# Engineering a nanobody against acyl carrier protein

The target is an acyl carrier protein from Bacillaceae: MNKNIKQKIDEILQEVFEIESVDESLLSRESNATWDSLKHLEIIMAIEEEFDIRFSAIEVTEVMNASDLYKIVEKKLYM

The starting binder is a 123-residue nanobody: QVQLQESGGGLVQAGDSLRLSCAASGRTFDIRAMGWFRQAPGKEREFVAASFSVELYADSVKGRFTISRNNAKNTVYLQMNSLKPEDTAVYYCVALALRYVGGIPTFGFDTYWGQGTQVTVSS

Predicted structure:
């Protein structure tokens, strides 16, 4: 995985959630109540803006954690 | 900096349709997403639908509700078909606008809410 992509995504997540570090396995919609629908929209839009990409509706609904974001963004940048 | 005005709520029977509207005014050029949340008495506010680069729906409303936008009027609509008593709630319009700090855009968003419009679905 590209470290620059992960670092930029982590910075977005750190700002949105006001945390110092991202734990990929624990920062998830299921385990983190603060990752509500509004935060989800903010995260997706911030990533779209940062990387100049667009998520499909399916991709938006399939994102459940930070690891999903890394994978989808890397795939879209290298398609 | 953004004001939102909802309209179209009311009392209807199960199976009926309603169309909600929400007009944005103020600094509307910064708006990147508009959508709808709802809150039933004693419950947390929950997502219904949003329109930004795509249209998203809560599972409970897919196939029954349709979000659309008229960008020239800065207005978002929610067409609600096949209404159920469970859809009874105050429906809030939301807008997410780019946040600026010192005139420089951030990757954050400011959230603006309307006052809400009541939808009541009787059985």
């Amino acid at each position: 995985m590209n470290k620059n992509i992960k670092q930029k995504i982590d910075e977005i997540l750190q700002e949105v959630f006001e945390i110092e570090s991202v734990d990929e396995s624990l920062l998830s919609r299921e385990s983190n109540a603060t990752w509500d629908s509004l935060k989800h929209l903010e995260i997706i839009m911030a990533i779209e803006e940062e990387f100049d990409i667009r998520f499909s509706a399916i991709e938006v609904t399939e994102v459940m954690n930070a690891s999903d974001l890394y994978k989808i963004v890397e795939k879209k940048l290298y398609m | 900096q953004v004001q939102l005005q909802e309209s179209g709520g009311g009392l209807v029977q199960a199976g009926d349709s309603l169309r909600l509207s929400c007009a944005a005014s103020g600094r509307t050029f910064d708006i990147r997403a508009m959508g709808w949340f709802r809150q039933a008495p004693g419950k947390e506010r929950e997502f219904v639908a949003a329109s930004f680069s795509v249209e998203l729906y809560a599972d409970s409303v897919k196939g029954r509700f349709t979000i659309s936008r008229n960008n020239a009027k800065n207005t978002v609509y929610l067409q609600m078909n096949s209404l159920k008593p469970e859809d009874t709630a105050v429906y809030y319009c939301v807008a997410l606008a780019l946040r600026y700090v010192g005139g420089i855009p951030t990757f954050g968003f400011d959230t603006y809410w309307g006052q809400g419009t009541q939808v009541t679905v009787s059985s």

Numbering runs sequentially along each chain, not by an antibody scheme. The site is mostly helical, with hydrophobic target residues L38, L41, I44 and M45 among acidic E15, E42, E48, E49 and E50. Target loops contribute E18 and R54 to S56. The nanobody engages the site through its three CDR loops and framework residues F37, F47 and W113.

All structures and outcomes here are computed, and none has been checked by experiment. Each design is made from, and compared with, the working design, the best so far. Every replacement is in the binder.

## F52→Y and L96→I

F52 in CDR2 packs against target L41, I44 and M45, and L96 in CDR3 against M45. The design is predicted to bind more weakly and is set aside. I96 gains target L41, but Y52 loses I44, and binder S53 loses its hydrogen bond to target E48. The added hydroxyl may fit this hydrophobic patch poorly.

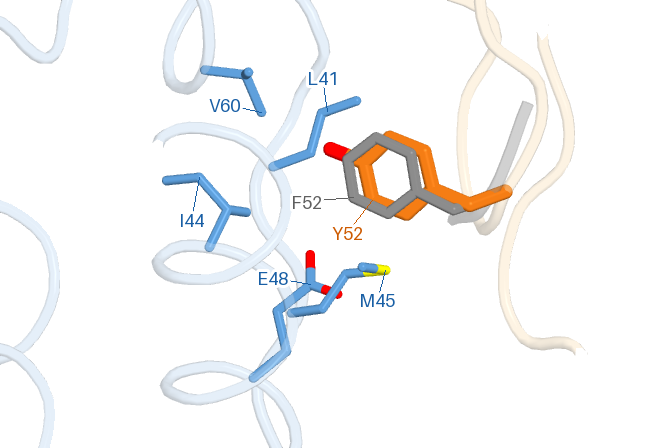
F52→Y beside target L41, I44 and M45, with the old side chain gray, the new one orange and target residues blue. Only one of the repeated predictions is pictured each time, with dashes for its possible hydrogen bonds; a bond that most other predictions lack is treated as absent in the text.

## L96→I and F107→H

L96 rests on target M45, while F107 in CDR3 lies against E11, I12 and E15. Predicted affinity is about the same, so the working design stands. I96 spreads onto target L38 and L41, whereas H107 touches only E15. Gains and losses may cancel.

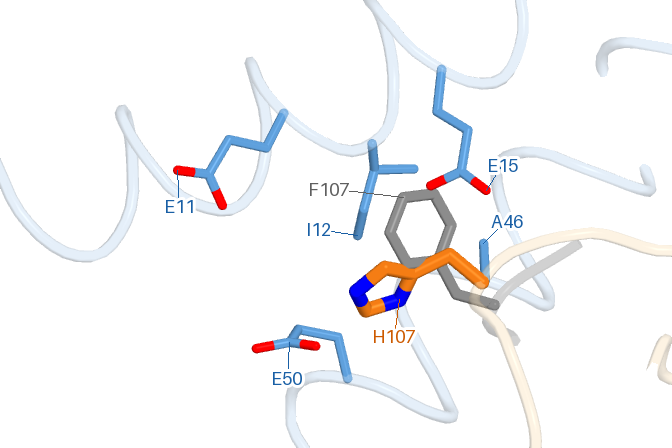
F107→H near target E11, I12 and E15.

## R32→N and R99→D

R32 in CDR1 only grazes target M45, and R99 in CDR3 grazes E15. The pair is predicted to diminish binding and is dropped. N32 still brushes M45, and D99 has no stable contact. These small differences explain little, but losing positive charge and adding negative charge plausibly hurts near an acidic surface.

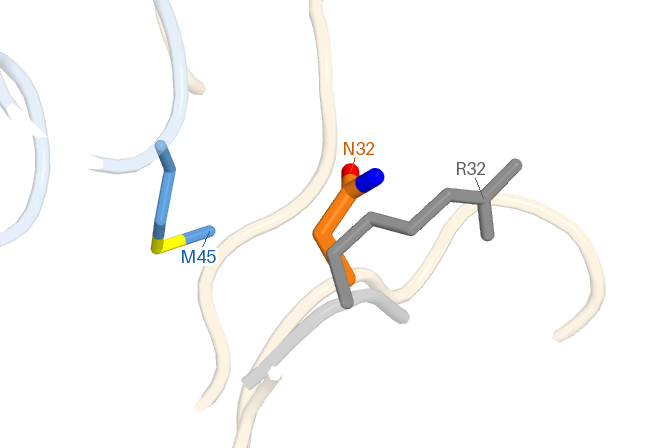
R32→N near target M45.

## R32→G, S53→Y, L56→Q and T111→R

R32 skims target M45. In CDR2, S53 hydrogen-bonds to target E48 and L56 covers A57 and V60, while T111 in CDR3 meets L38. Predicted affinity decreases sharply, and the design is discarded. The model cannot place it reliably on the target, so no new contacts can be read and no single replacement blamed.

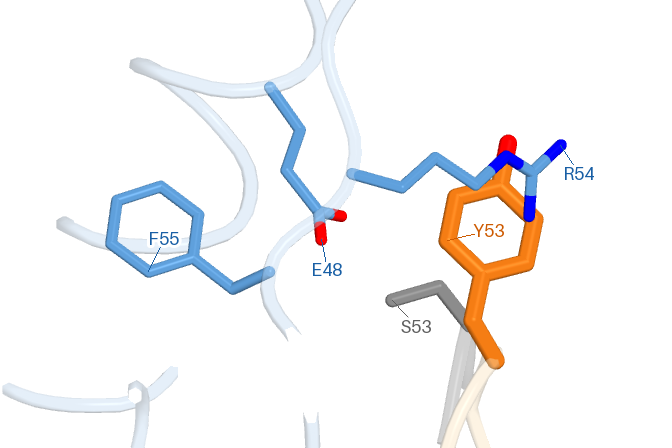
S53→Y, laid onto the earlier design's pose, with target E48, R54 and F55.

## V54→A and F109→W

V54 in CDR2 touches target S56 and A57, and F109 in CDR3 lies across E42, M45 and A46. This design is predicted to bind more weakly and is not kept. A54 retains only target A57. W109 hydrogen-bonds to the backbone of target E42 but leaves A46, and the new bond may not repay the lost packing.

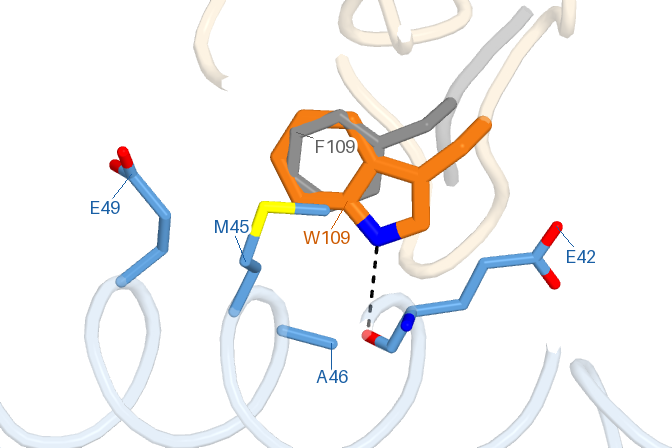
F109→W with target E42, M45 and A46.

## A33→W, F52→Y, F109→L and T111→N

A33 in CDR1, F52 and F109 all meet target M45, and T111 meets L38. The combination is predicted to diminish binding greatly and is abandoned. No trustworthy pose emerges. Reshaping so many side chains around one methionine may disrupt the fit, but the cause cannot be traced.

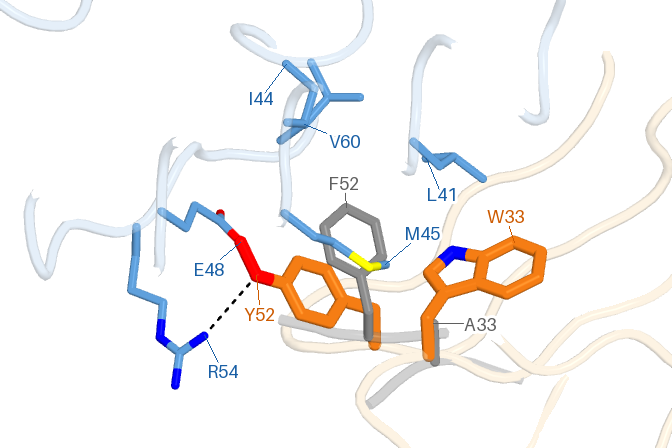
F52→Y and A33→W with target L41, I44 and M45.

## V54→Y and F109→L

V54 sits against target S56 and A57, and F109 against E42, M45 and A46. Predicted affinity decreases steeply, so neither replacement is retained. Y54 meets target F55 instead, suggesting that a ring is too large for the valine's place. L109 forms a backbone hydrogen bond to target E42 but gives up A46.

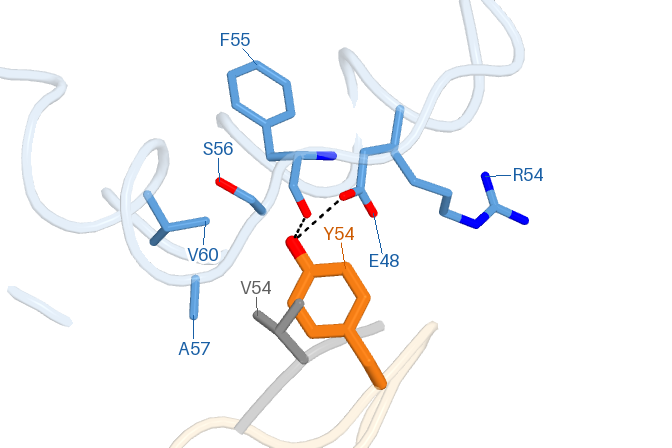
V54→Y beside target F55, S56 and A57.

## R32→F, F52→L, S53→H and F109→M

R32 brushes target M45, F52 covers L41, I44 and M45, S53 bonds to E48, and F109 spans E42, M45 and A46. The design is predicted to bind far more weakly and is set aside. F32 packs on target M45, and H53 keeps E48 while adding R54 and the F55 backbone. However, L52 hardly reaches the target and M109 holds only M45, losses that probably outweigh the gains.

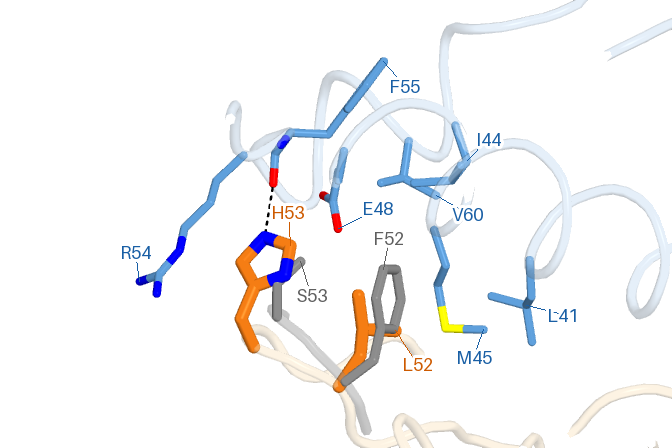
S53→H and F52→L with target L41, I44, E48, R54 and F55.

## R32→K, S53→N, L96→V and F109→K

R32 lightly touches target M45, L96 and F109 pack against it, and S53 bonds to E48. Predicted affinity is essentially unchanged, and the working design stays. K32 and V96 preserve the old contacts, and N53 keeps target E48 while adding R54.

CDR3 rearranges its contacts. K109 forms salt bridges with target E15 and E18, binder L98 and Y100 reach target E49, and binder F107 leaves target I12 and E15. The new interactions may compensate for lost aromatic packing.

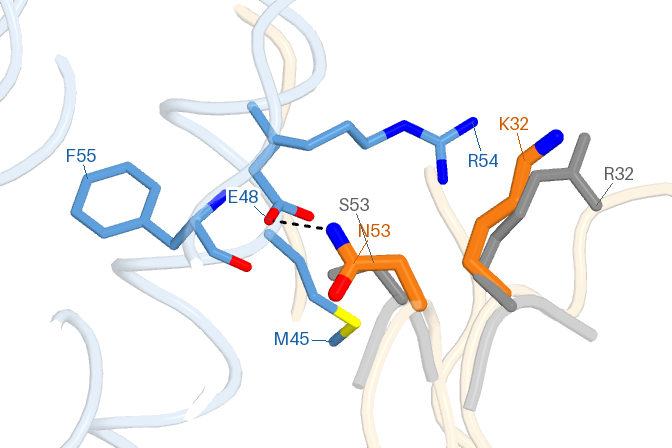
S53→N and R32→K with target M45, E48 and R54.

## R32→K and F107→H

R32 makes glancing contact with target M45, and F107 packs against E11, I12 and E15. The pair is predicted to boost binding and enters the working design. K32 skims target M45 and E49. H107 packs on target I12 and E15 and hydrogen-bonds to E15 and E50.

Histidine plausibly suits this spot by combining a flat ring with polar nitrogens. Yet it made no such bonds alongside L96→I, so the gain belongs to the pair.

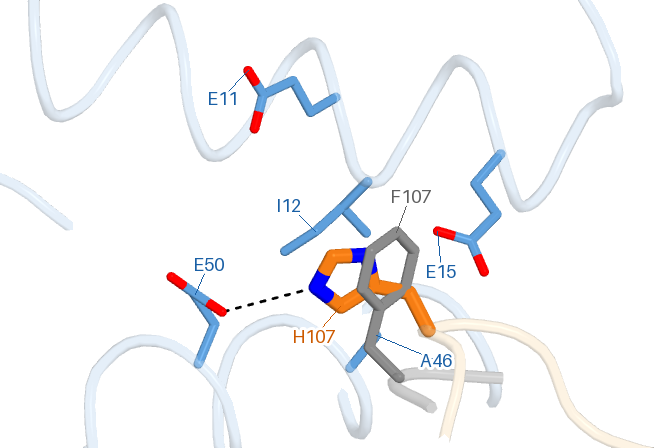
F107→H among target I12, E15 and E50.

## G108→A and T111→Y

G108 in CDR3 just reaches target E15, and T111 rests on L38. Predicted affinity decreases, and both replacements are dropped. A108 grazes target E15 and E42, while Y111 keeps L38 and adds a hydrogen bond to E42. The contacts do not explain the decline.

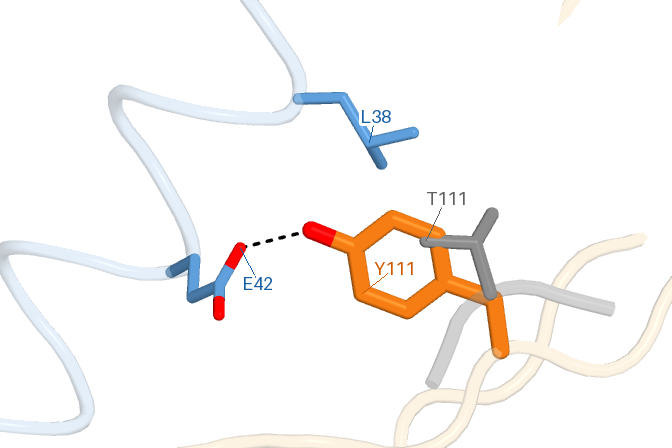
T111→Y with target L38 and E42.

## V54→L, Y57→V, P105→K and G108→K

V54 now touches target S56, and G108 skims E15. Y57 in CDR2 and P105 in CDR3 have no lasting contact. This design is predicted to bind more tightly and becomes the working design.

K105 forms a salt bridge with target E49, and K108 forms one with E18 while packing on E15. L54 covers target S56 and A57, V57 makes no stable contact, and binder L56 loosens from target V60. Charge complementarity is a likely contributor, though no replacement is tested alone.

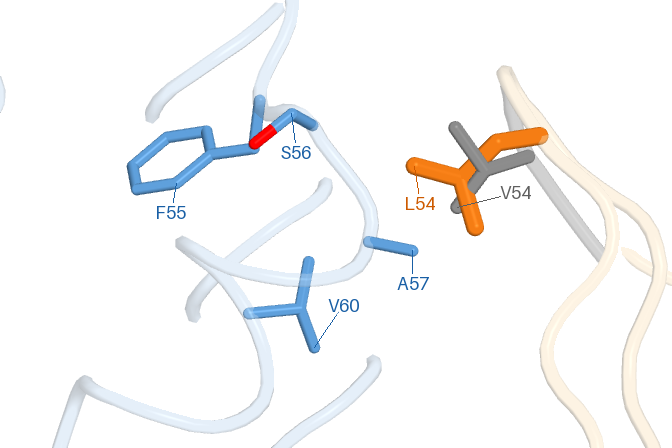
V54→L beside target S56 and A57.

## F52→L and H107→Q

F52 covers target L41, I44 and M45, while H107 packs on I12 and E15 and bonds to E15 and E50. The replacements are predicted to diminish binding and are not kept. L52 retains only target M45, Q107 loses E15, and binder K108 switches its salt bridge from target E18 to E15. Both rings seem to fit better than their substitutes.

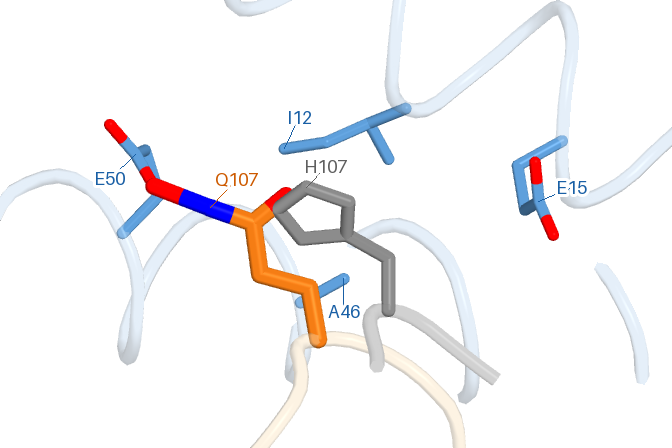
H107→Q with target I12, E15 and E50.

## A33→P and L56→M

A33 packs against target M45, and L56 now only brushes L41 and V60. Predicted affinity decreases markedly, leaving the working design in place. P33 keeps target M45 and M56 packs on V60, but binder F52 loses target I44. Proline may distort CDR1 and disturb nearby packing, although the methionine could also contribute.

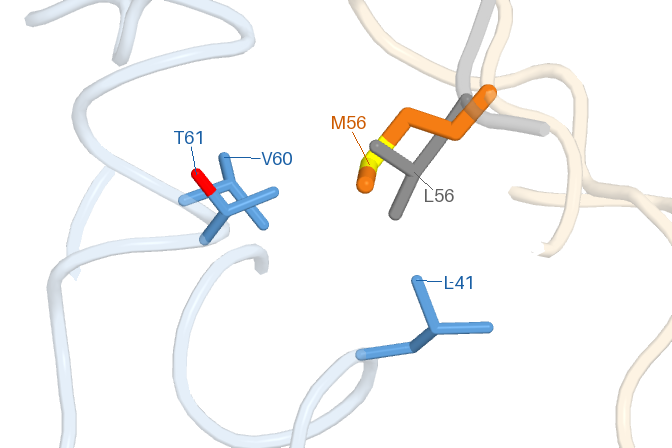
L56→M near target L41 and V60.

## L54→Y and F109→R

L54 lies on target S56 and A57. F109 covers target E42, M45 and A46, with a backbone hydrogen bond to E42. The design is predicted to bind much more weakly and is discarded.

Y54 shifts to target R54, and R109 trades M45 and A46 for a salt bridge with E49. Binder F52 loses target I44, and binder H107 loses side-chain hydrogen bonds. Here the added charge apparently cannot offset the wider disruption.

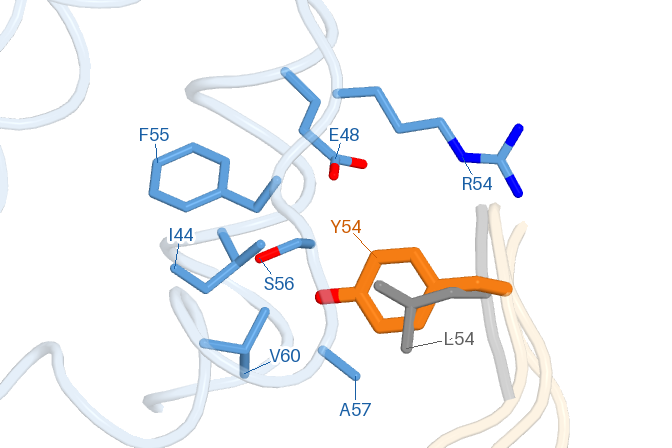
L54→Y with target R54, S56 and A57.

## A33→F, F52→V, K108→Y and F109→M

A33, F52 and F109 surround target M45, while K108 pairs with E18. Together the replacements are predicted to diminish binding severely, and none is carried forward. F33 moves to target L41, V52 and M109 hold only M45, and Y108 packs on I12 and E15 without a salt bridge. Binder S53 also loses target E48. Both hydrophobic and polar anchoring appear to suffer.

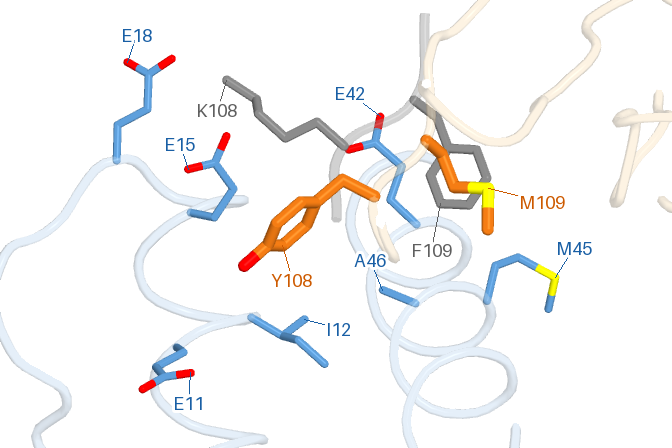
K108→Y and F109→M with target E15, E18, E42 and M45.

## K32→Y, L56→N, V94→L and L98→A

K32 grazes target M45, and L56 grazes L41 and V60. In CDR3, V94 skims target L38 and L98 has no stable contact. Predicted affinity decreases greatly, and the design is set aside. Y32 packs on target M45, N56 and L94 touch only lightly, and A98 stays clear. The contacts offer little explanation, though losing the lysine's charge may matter.

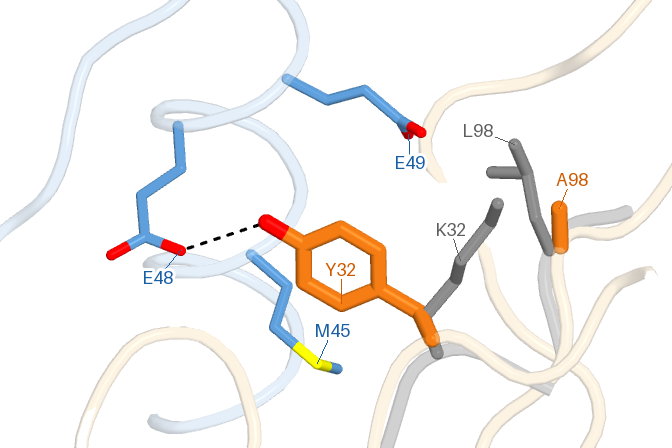
K32→Y and L98→A near target M45, E48 and E49.

## A33→L and L98→S

A33 touches target M45, while L98 has no persistent partner. The design is predicted to bind more tightly, and both replacements are kept. L33 reaches target L41 as well as M45, and S98 brushes E49. Binder A50 gives up target L41 as binder F47 moves onto it. Leucine may fill space that alanine leaves, without an aromatic ring's bulk or proline's rigidity, but the serine may share the credit.

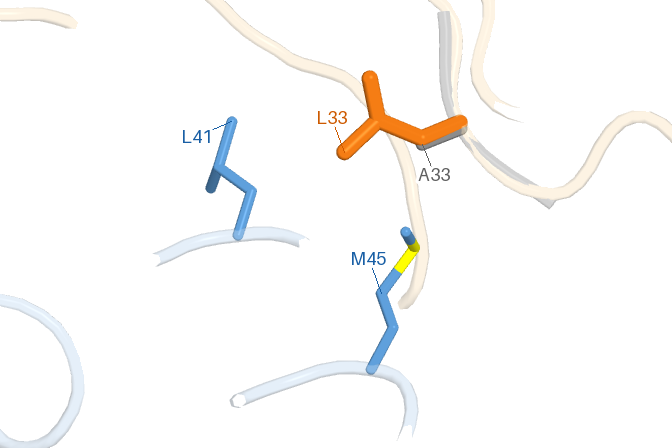
A33→L against target L41 and M45.

## The final design

The best design overall carries R32→K, A33→L, V54→L, Y57→V, L98→S, P105→K, F107→H and G108→K. It is predicted to bind far more tightly than the starting nanobody, and its interface is modelled with confidence.

Its sequence is: QVQLQESGGGLVQAGDSLRLSCAASGRTFDIKLMGWFRQAPGKEREFVAASFSLELVADSVKGRFTISRNNAKNTVYLQMNSLKPEDTAVYYCVALASRYVGGIKTHKFDTYWGQGTQVTVSS

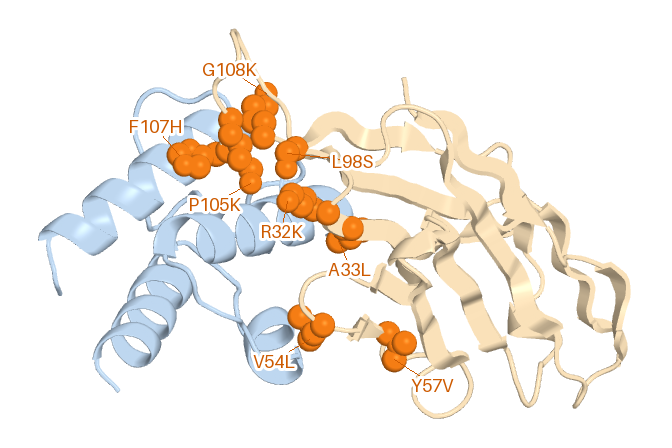
The final complex, with the target pale blue, the binder pale orange and side chains that differ from the start as orange spheres.

## What this target wants

The predictions favor a hydrophobic center over target L41, I44 and M45, supplied by binder L33, F52, L96 and F109, with framework F37, F47 and W113 covering target L38 and L41. Every design that replaces F52 fares worse. F109 is nearly as sensitive, and only the lysine variant, with rearranged contacts, breaks even.

Around that center, they favor polar and positive side chains: binder H107 for target E15 and E50, K105 for E49, K108 for E18, and a small hydrogen-bonding residue at binder position 53 for E48. Leucines at binder positions 54 and 56 suit target A57, and a positive charge at binder position 32 accompanies every improvement.

The predictions discourage aromatic rings at binder positions 32, 33, 53 and 54, proline at 33, replacing L56 or T111, and giving up positive charge near the target's glutamates. Because the replacements come in groups, these preferences are inferences from combinations.